# Reshaping a minibinder against uroporphyrinogen decarboxylase

The target, uroporphyrinogen decarboxylase from Cytophagales (possibly one domain of it): MRAELIGYSAIIFSLLAMSQTSVWKLRVLHMISAVIYILYGSMLDAYPIVFGSCLFLLIHSWHLIKLKSSSS

The starting design, an 82-residue minibinder: DSPSTILFKAIRKIVGKLVIKLAGEHKEAVEEYEASGDPDDPDLIDLVELKGLKLAVAIHEYSNLDTIIEIKEAADAAAANN

Predicted starting complex, target first:
Amino acid sequence: MRAELIGYSAIIFSLLAMSQTSVWKLRVLHMISAVIYILYGSMLDAYPIVFGSCLFLLIHSWHLIKLKSSSS
Amino acid sequence: DSPSTILFKAIRKIVGKLVIKLAGEHKEAVEEYEASGDPDDPDLIDLVELKGLKLAVAIHEYSNLDTIIEIKEAADAAAANN
């Protein structure tokens, strides 16, 4: 049952990310959700969850680095 | 179905409605951008980016829920056979 709490946490952060009006906040919140999903997917041996979440972490990280470089 | 499976199915249904809504919002943002005739309007570019990103996040969530439900349905079926 503790694995389900981890899954619910990931869902909550994903929904919070969708609620944001700032791309920056949205990417950060979804990265948090993605980290939680990597843990949850690993617990379930669910490769699609782990792989997809890793890809999103990479994509969000790249865009945040690019945005920071641009702003500076 | 177990109570856990039922809950995740309910959440998937809600997220599915969000995907459809966000797809519509993204399409409208793209259409507004194209209709403006100003490819450099920062407000329209930002709107398209925001709506597209929300859509991508919703699709990711739906896909994860789909996988979770599949695993839980398999576990429920295994329990029923014993």

The site was mostly helical and hydrophobic, interrupted by polar target residues such as Glu4, Ser14, Arg27 and His30. The binder's first helix lay against target Tyr8 and Ile11, while its second ran from target Val23 past Met18 and Tyr37 to Leu44. All structures and binding outcomes here were computed, not measured.

## Round 1: N64W, T67Y, I68F

Aromatic rings replaced three second-helix residues. All had touched target Ile49, with binder Asn64 also meeting target Tyr37 and binder Ile68 meeting target Tyr40.

In the prediction, the variant seemed to bind far less strongly than the starting design, and it was dropped. The rings reached additional target residues, but contacts elsewhere disappeared, suggesting that their bulk displaced the helix.

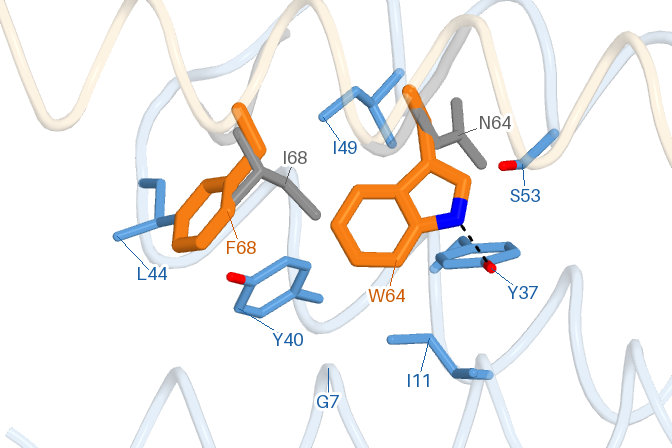
N64W and I68F near target Tyr37, Tyr40 and Ile49, with old side chains gray, new ones orange and target residues blue. Dashes in these pictures mark polar contacts in a single prediction; a bond that most other predictions lack is treated as absent in the text.

## Round 2: L22F, E61V, K72A

Binder Leu22, on the first helix, had grazed target Met18. On the second, Glu61 had hydrogen-bonded to target Ser14 and Tyr37, and Lys72 had paired with target Glu4.

The substitutions did essentially nothing to predicted binding and were not kept. Binder Phe22 and Val61 both settled against target Met18, perhaps offsetting the lost hydrogen bonds and salt bridge.

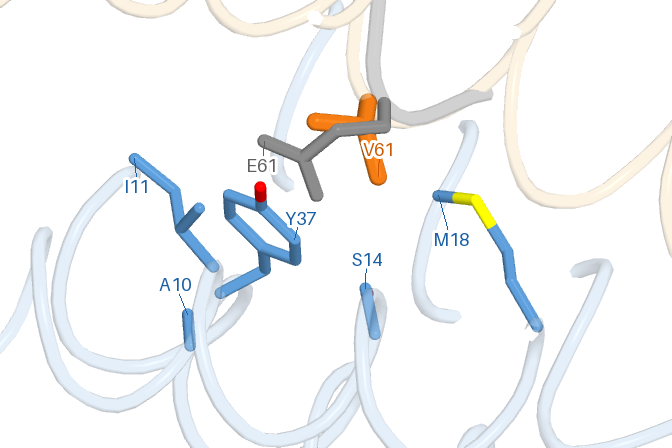
E61V near target Ser14, Met18 and Tyr37.

## Round 3: V57T

Binder Val57, midway along the second helix, had rested on target Met18 and His30.

The binder's modelled hold was about unchanged, so valine stayed. Threonine made the same contacts, probably because its branched shape resembles valine's.

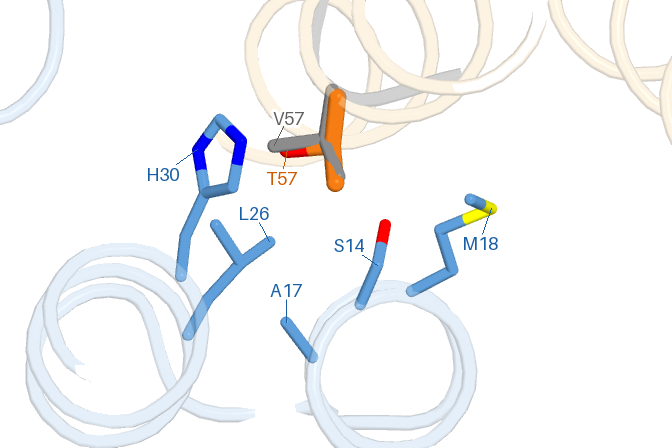
V57T beside target Met18 and His30.

## Round 4: L7N, L22F, T67I

Binder Leu7 had leaned on target Tyr8, binder Leu22 had skimmed target Met18, and binder Thr67 had met target Ile49.

These substitutions boosted predicted binding and were carried forward. The new asparagine hydrogen-bonded to target Tyr8, the phenylalanine covered target Met18, and the isoleucine spanned target Pro48 and Ile49. Either polar bonding or fuller hydrophobic contact could have helped.

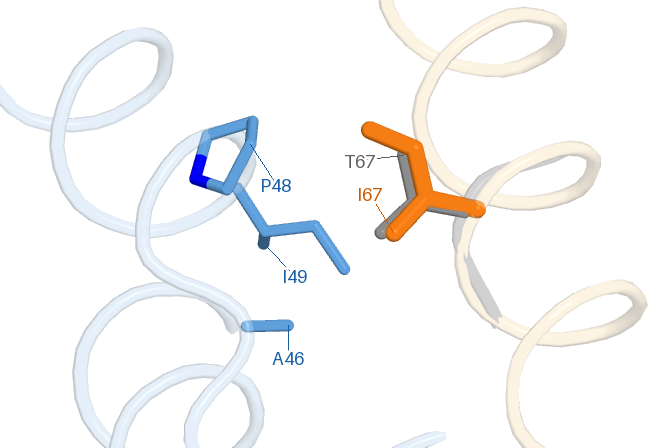
T67I near target Ala46, Pro48 and Ile49.

## Round 5: D1Q

Asp1, in the loop at the binder's amino terminus, had no lasting contact with the target.

The computed effect on binding was favorable, and glutamine joined the best design so far. It removed a negative charge but also stayed clear of the target, so contacts did not explain the gain.

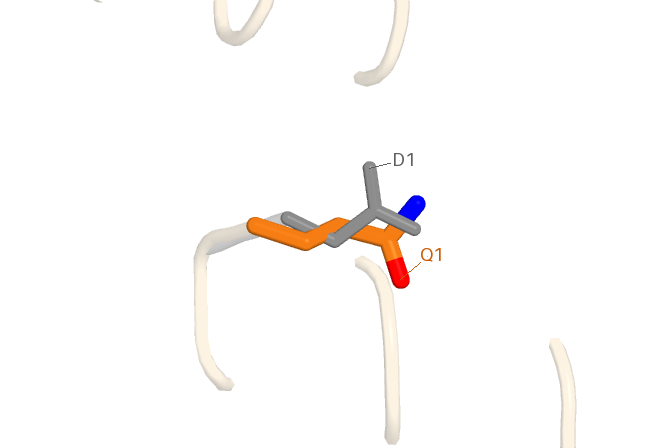
D1Q, with no target residue close enough to draw.

## Round 6: N64Y

Binder Asn64 had sat against target Tyr37 and Ile49.

The variant was predicted to bind less strongly than the best design so far and was discarded. Tyrosine added hydrogen bonds to target Ser53 and the Ile49 backbone, but the binder lost its salt bridge to target Glu4 and a contact with target Ile11. Accommodating the ring may have disturbed the wider fit.

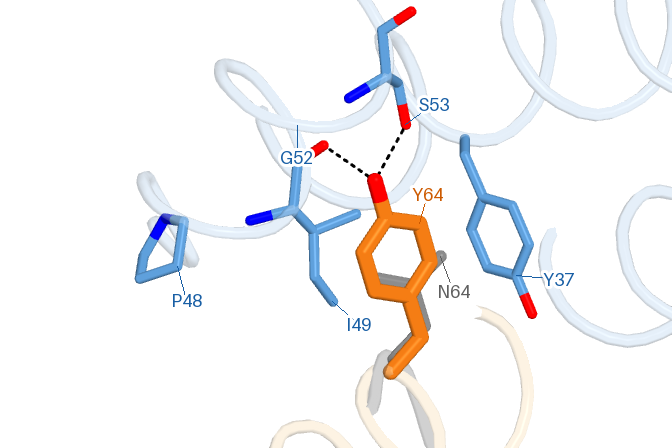
N64Y among target Tyr37, Ile49 and Ser53.

## Round 7: E49K, V57T, I68N

Binder Glu49 had formed a salt bridge with target Arg27. Binder Val57 had touched target Met18 and His30, and binder Ile68 had touched target Tyr40.

Together the substitutions greatly reduced predicted binding, and none was kept. The variant could not be placed reliably, leaving its contacts unknown. Lysine plausibly repelled target Arg27, while asparagine sacrificed hydrophobic surface; V57T alone had been tolerated earlier.

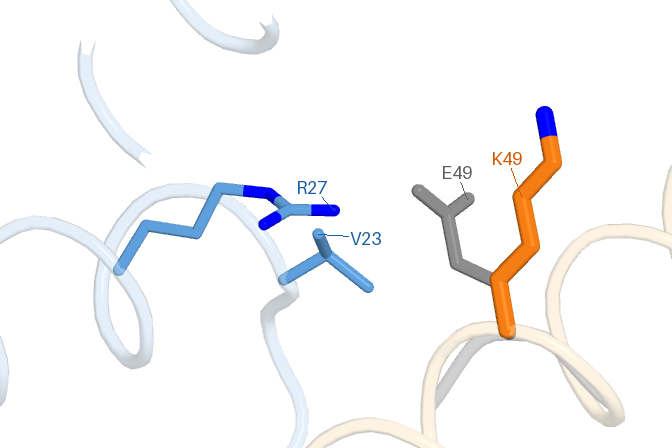
E49K near target Val23 and Arg27, with the variant laid onto the earlier design's pose.

## Round 8: N7L, F22V

Binder Asn7 had hydrogen-bonded to target Tyr8, and binder Phe22 had lain against target Met18.

The binder's predicted hold weakened, so both earlier residues stayed. Leucine touched target Tyr8 without the hydrogen bond, and valine fell short of target Met18. Either loss could have been responsible.

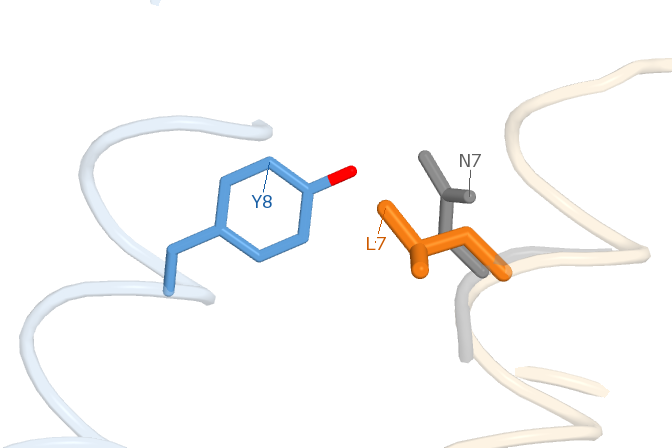
N7L beside target Tyr8.

## Round 9: L53W, K72R

Binder Leu53, on the second helix, had contacted target Leu26 and Arg27, while binder Lys72 had paired with target Glu4.

The substitutions left computed binding about where it was and were not adopted. Tryptophan extended to target Phe56, Ile59 and His60, but arginine lost the salt bridge. These effects may have cancelled, or both may have mattered little.

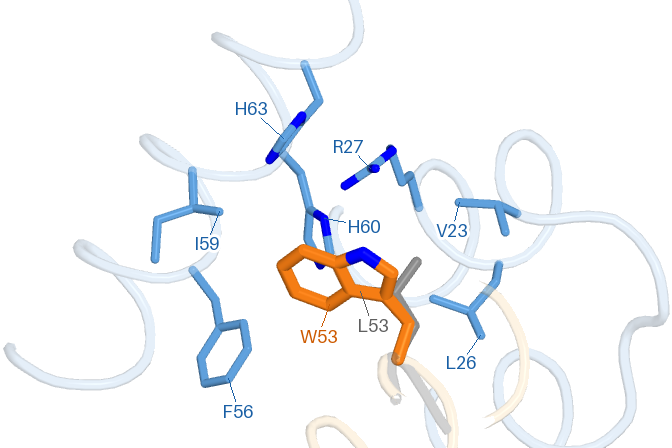
L53W among target Leu26, Arg27, Phe56, Ile59 and His60.

## Round 10: I71L

Binder Ile71, late in the second helix, had touched target Leu44.

The predicted effect was negligible, and isoleucine remained. Leucine preserved the contact, suggesting that this edge of the site was indifferent to where the side chain branched.

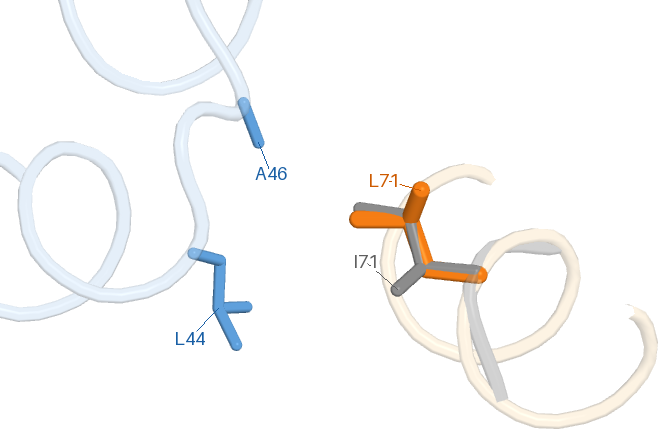
I71L near target Leu44 and Ala46.

## Round 11: L50H

Binder Leu50, at the opposite end of the interface, had rested on target Thr21 and Val23.

As modelled, the variant seemed to bind about as strongly as the best design so far, which stood. Histidine kept those contacts and hydrogen-bonded to the backbone of target Gln20, but binder Lys54 let go of target Met18, possibly an even trade.

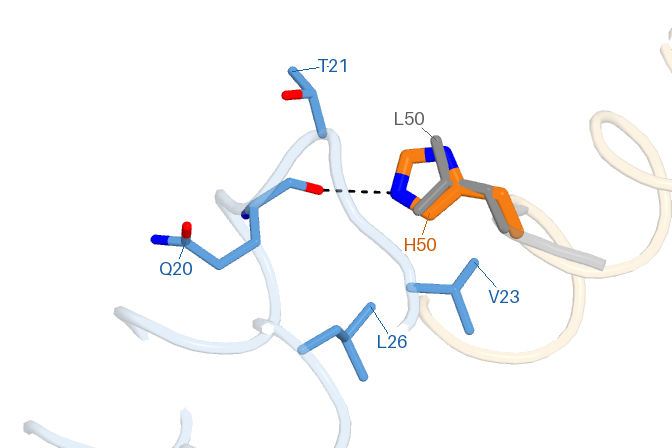
L50H near target Gln20, Thr21 and Val23.

## Round 12: I11V, L53F

The binder's Ile11 had touched the target's Tyr8 and Ile11, and binder Leu53 had met target Leu26 and Arg27.

The pair reduced predicted binding and was set aside. Phenylalanine additionally reached target His60, while the shorter valine lost target Tyr8. That gap could explain the decline, although neither substitution was tested alone.

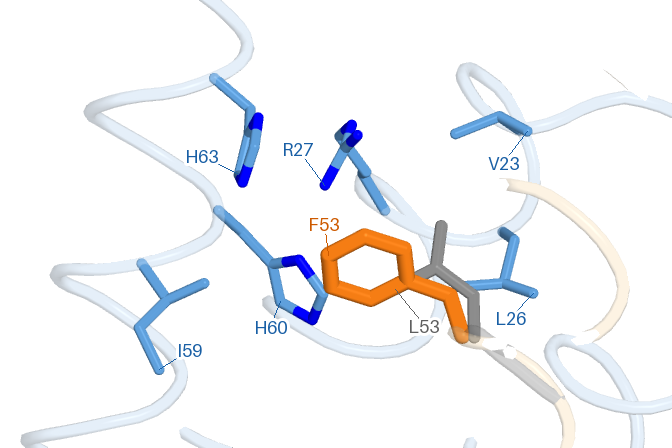
L53F near target Leu26, Arg27 and His60.

## Round 13: F22Y, E61D

Binder Phe22 had covered target Met18. Binder Glu61 had touched target Ile11, Met18 and Tyr37 while hydrogen-bonding to target Ser14 and Tyr37.

The binder's computed hold strengthened, and both substitutions were carried forward. Tyrosine still met target Met18, and aspartate kept the hydrogen bonds. Its shorter side chain may have let the helix settle closer, since binder Val57 now reached target Ser14 and binder His60 reached target Tyr37. The credit could not be divided, however.

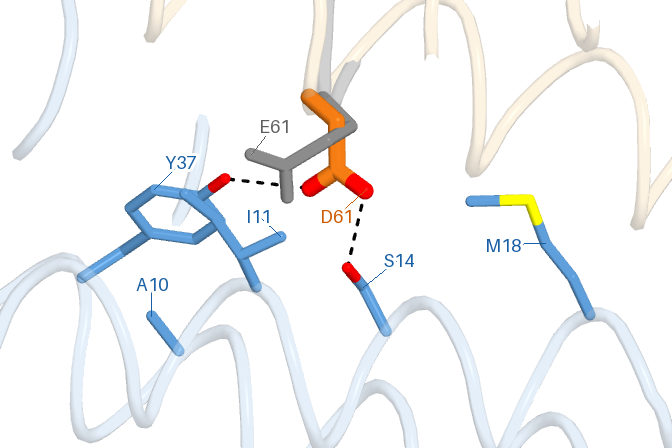
E61D near target Ser14, Met18 and Tyr37.

## Round 14: N64I

Binder Asn64 still lay against target Tyr37 and Ile49.

The substitution lowered predicted binding and was dropped. Isoleucine kept both neighbors, but binder Leu65 lost target Ile11 and binder Ile68 lost target Ile49. A branched, nonpolar side chain apparently fitted less well than the amide.

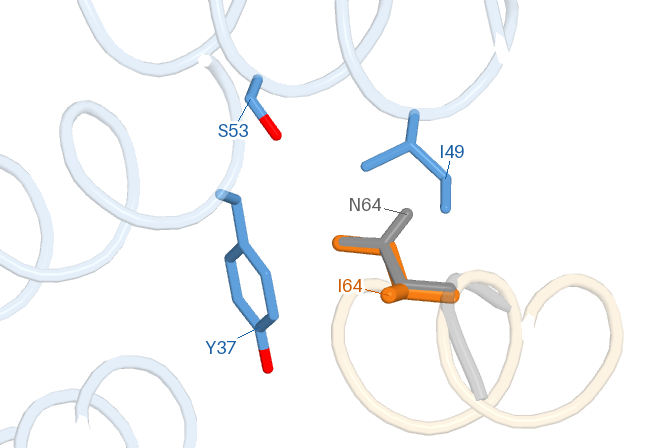
N64I among target Tyr37, Ile49 and Ser53.

## Round 15: E49D, N64D, K72E

Binder Glu49 had engaged target Val23 and Arg27, and binder Asn64 had touched target Tyr37 and Ile49. Binder Lys72 by now only brushed target Tyr40.

The predicted effect was strongly unfavorable, and the variant was discarded. Binder Asp49 lost its contacts, salt bridge included, while the other positions kept their neighbors. Shorter reach at binder position 49 and a charge beside hydrophobic surface at 64 were both plausible causes.

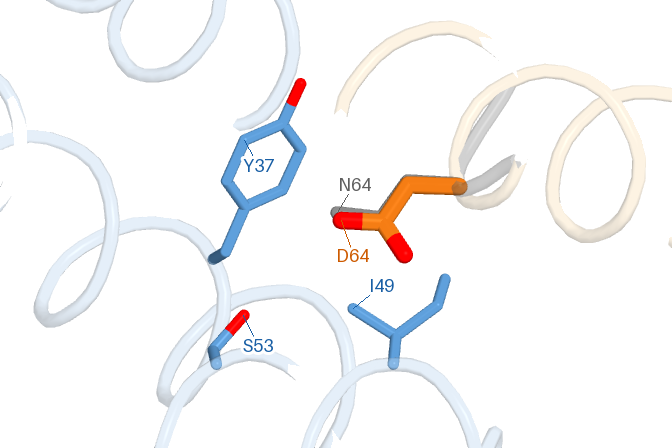
N64D among target Tyr37, Ile49 and Ser53.

## Round 16: E49I, I68M, I71M

Binder Glu49 had paired with target Arg27, binder Ile68 had spanned target Tyr40 and Ile49, and binder Ile71 had met target Leu44.

The variant was predicted to bind less strongly than the best design so far and was not kept. The new isoleucine touched target Val23 but could not form the salt bridge. Binder Met68 lost target Ile49, while binder Met71 added target Ala46. The losses probably outweighed the gains.

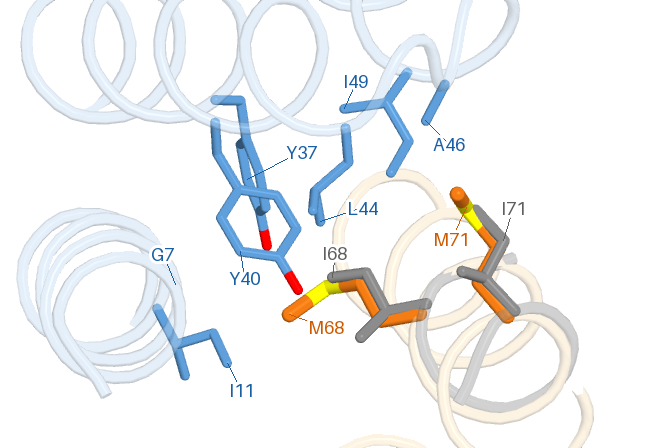
I68M and I71M near target Tyr40, Leu44, Ala46 and Ile49.

## What this target wants from a binder

The overall best design came from round 13 and carried D1Q, L7N, L22Y, E61D and T67I. It was predicted to bind far better than the start, with a confidently modelled interface.

Its sequence: QSPSTINFKAIRKIVGKLVIKYAGEHKEAVEEYEASGDPDDPDLIDLVELKGLKLAVAIHDYSNLDIIIEIKEAADAAAANN

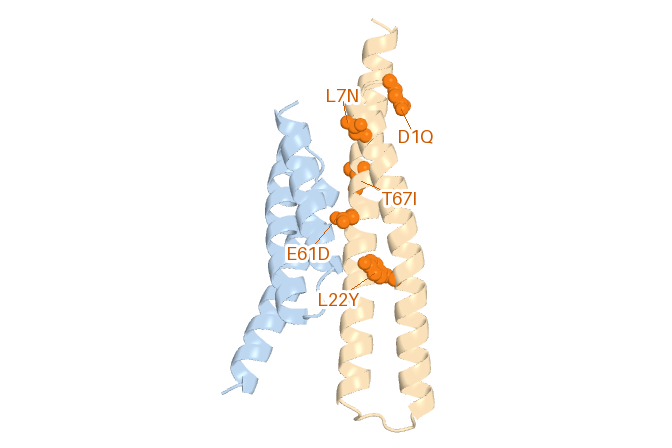
The whole final complex, with the target pale blue, the binder pale orange and side chains that differ from the start as orange spheres.

The binder's second helix carried most of the interface. There the predictions favored glutamate at 49 to reach target Arg27, aspartate at 61 for target Ser14 and Tyr37, small, neutral asparagine at 64, and isoleucines at 67 and 68 around target Ile49. Binder Lys54 and His60 supplied further hydrogen bonds but were never varied.

Elsewhere on the binder, the predictions favored asparagine at 7 and isoleucine at 11 against target Tyr8, an aromatic ring at 22 against target Met18, and, for unclear reasons, glutamine at 1. Apart from positions 1 and 64, these preferences rested on combined substitutions.

Binder positions 50, 57 and 71 tolerated the single substitutions tried. The predictions argued against replacing binder Asn64, crowding positions 64 to 68 with rings, or giving up the salt bridge to target Arg27. Extra local contacts often brought no predicted benefit when others were lost along the helices.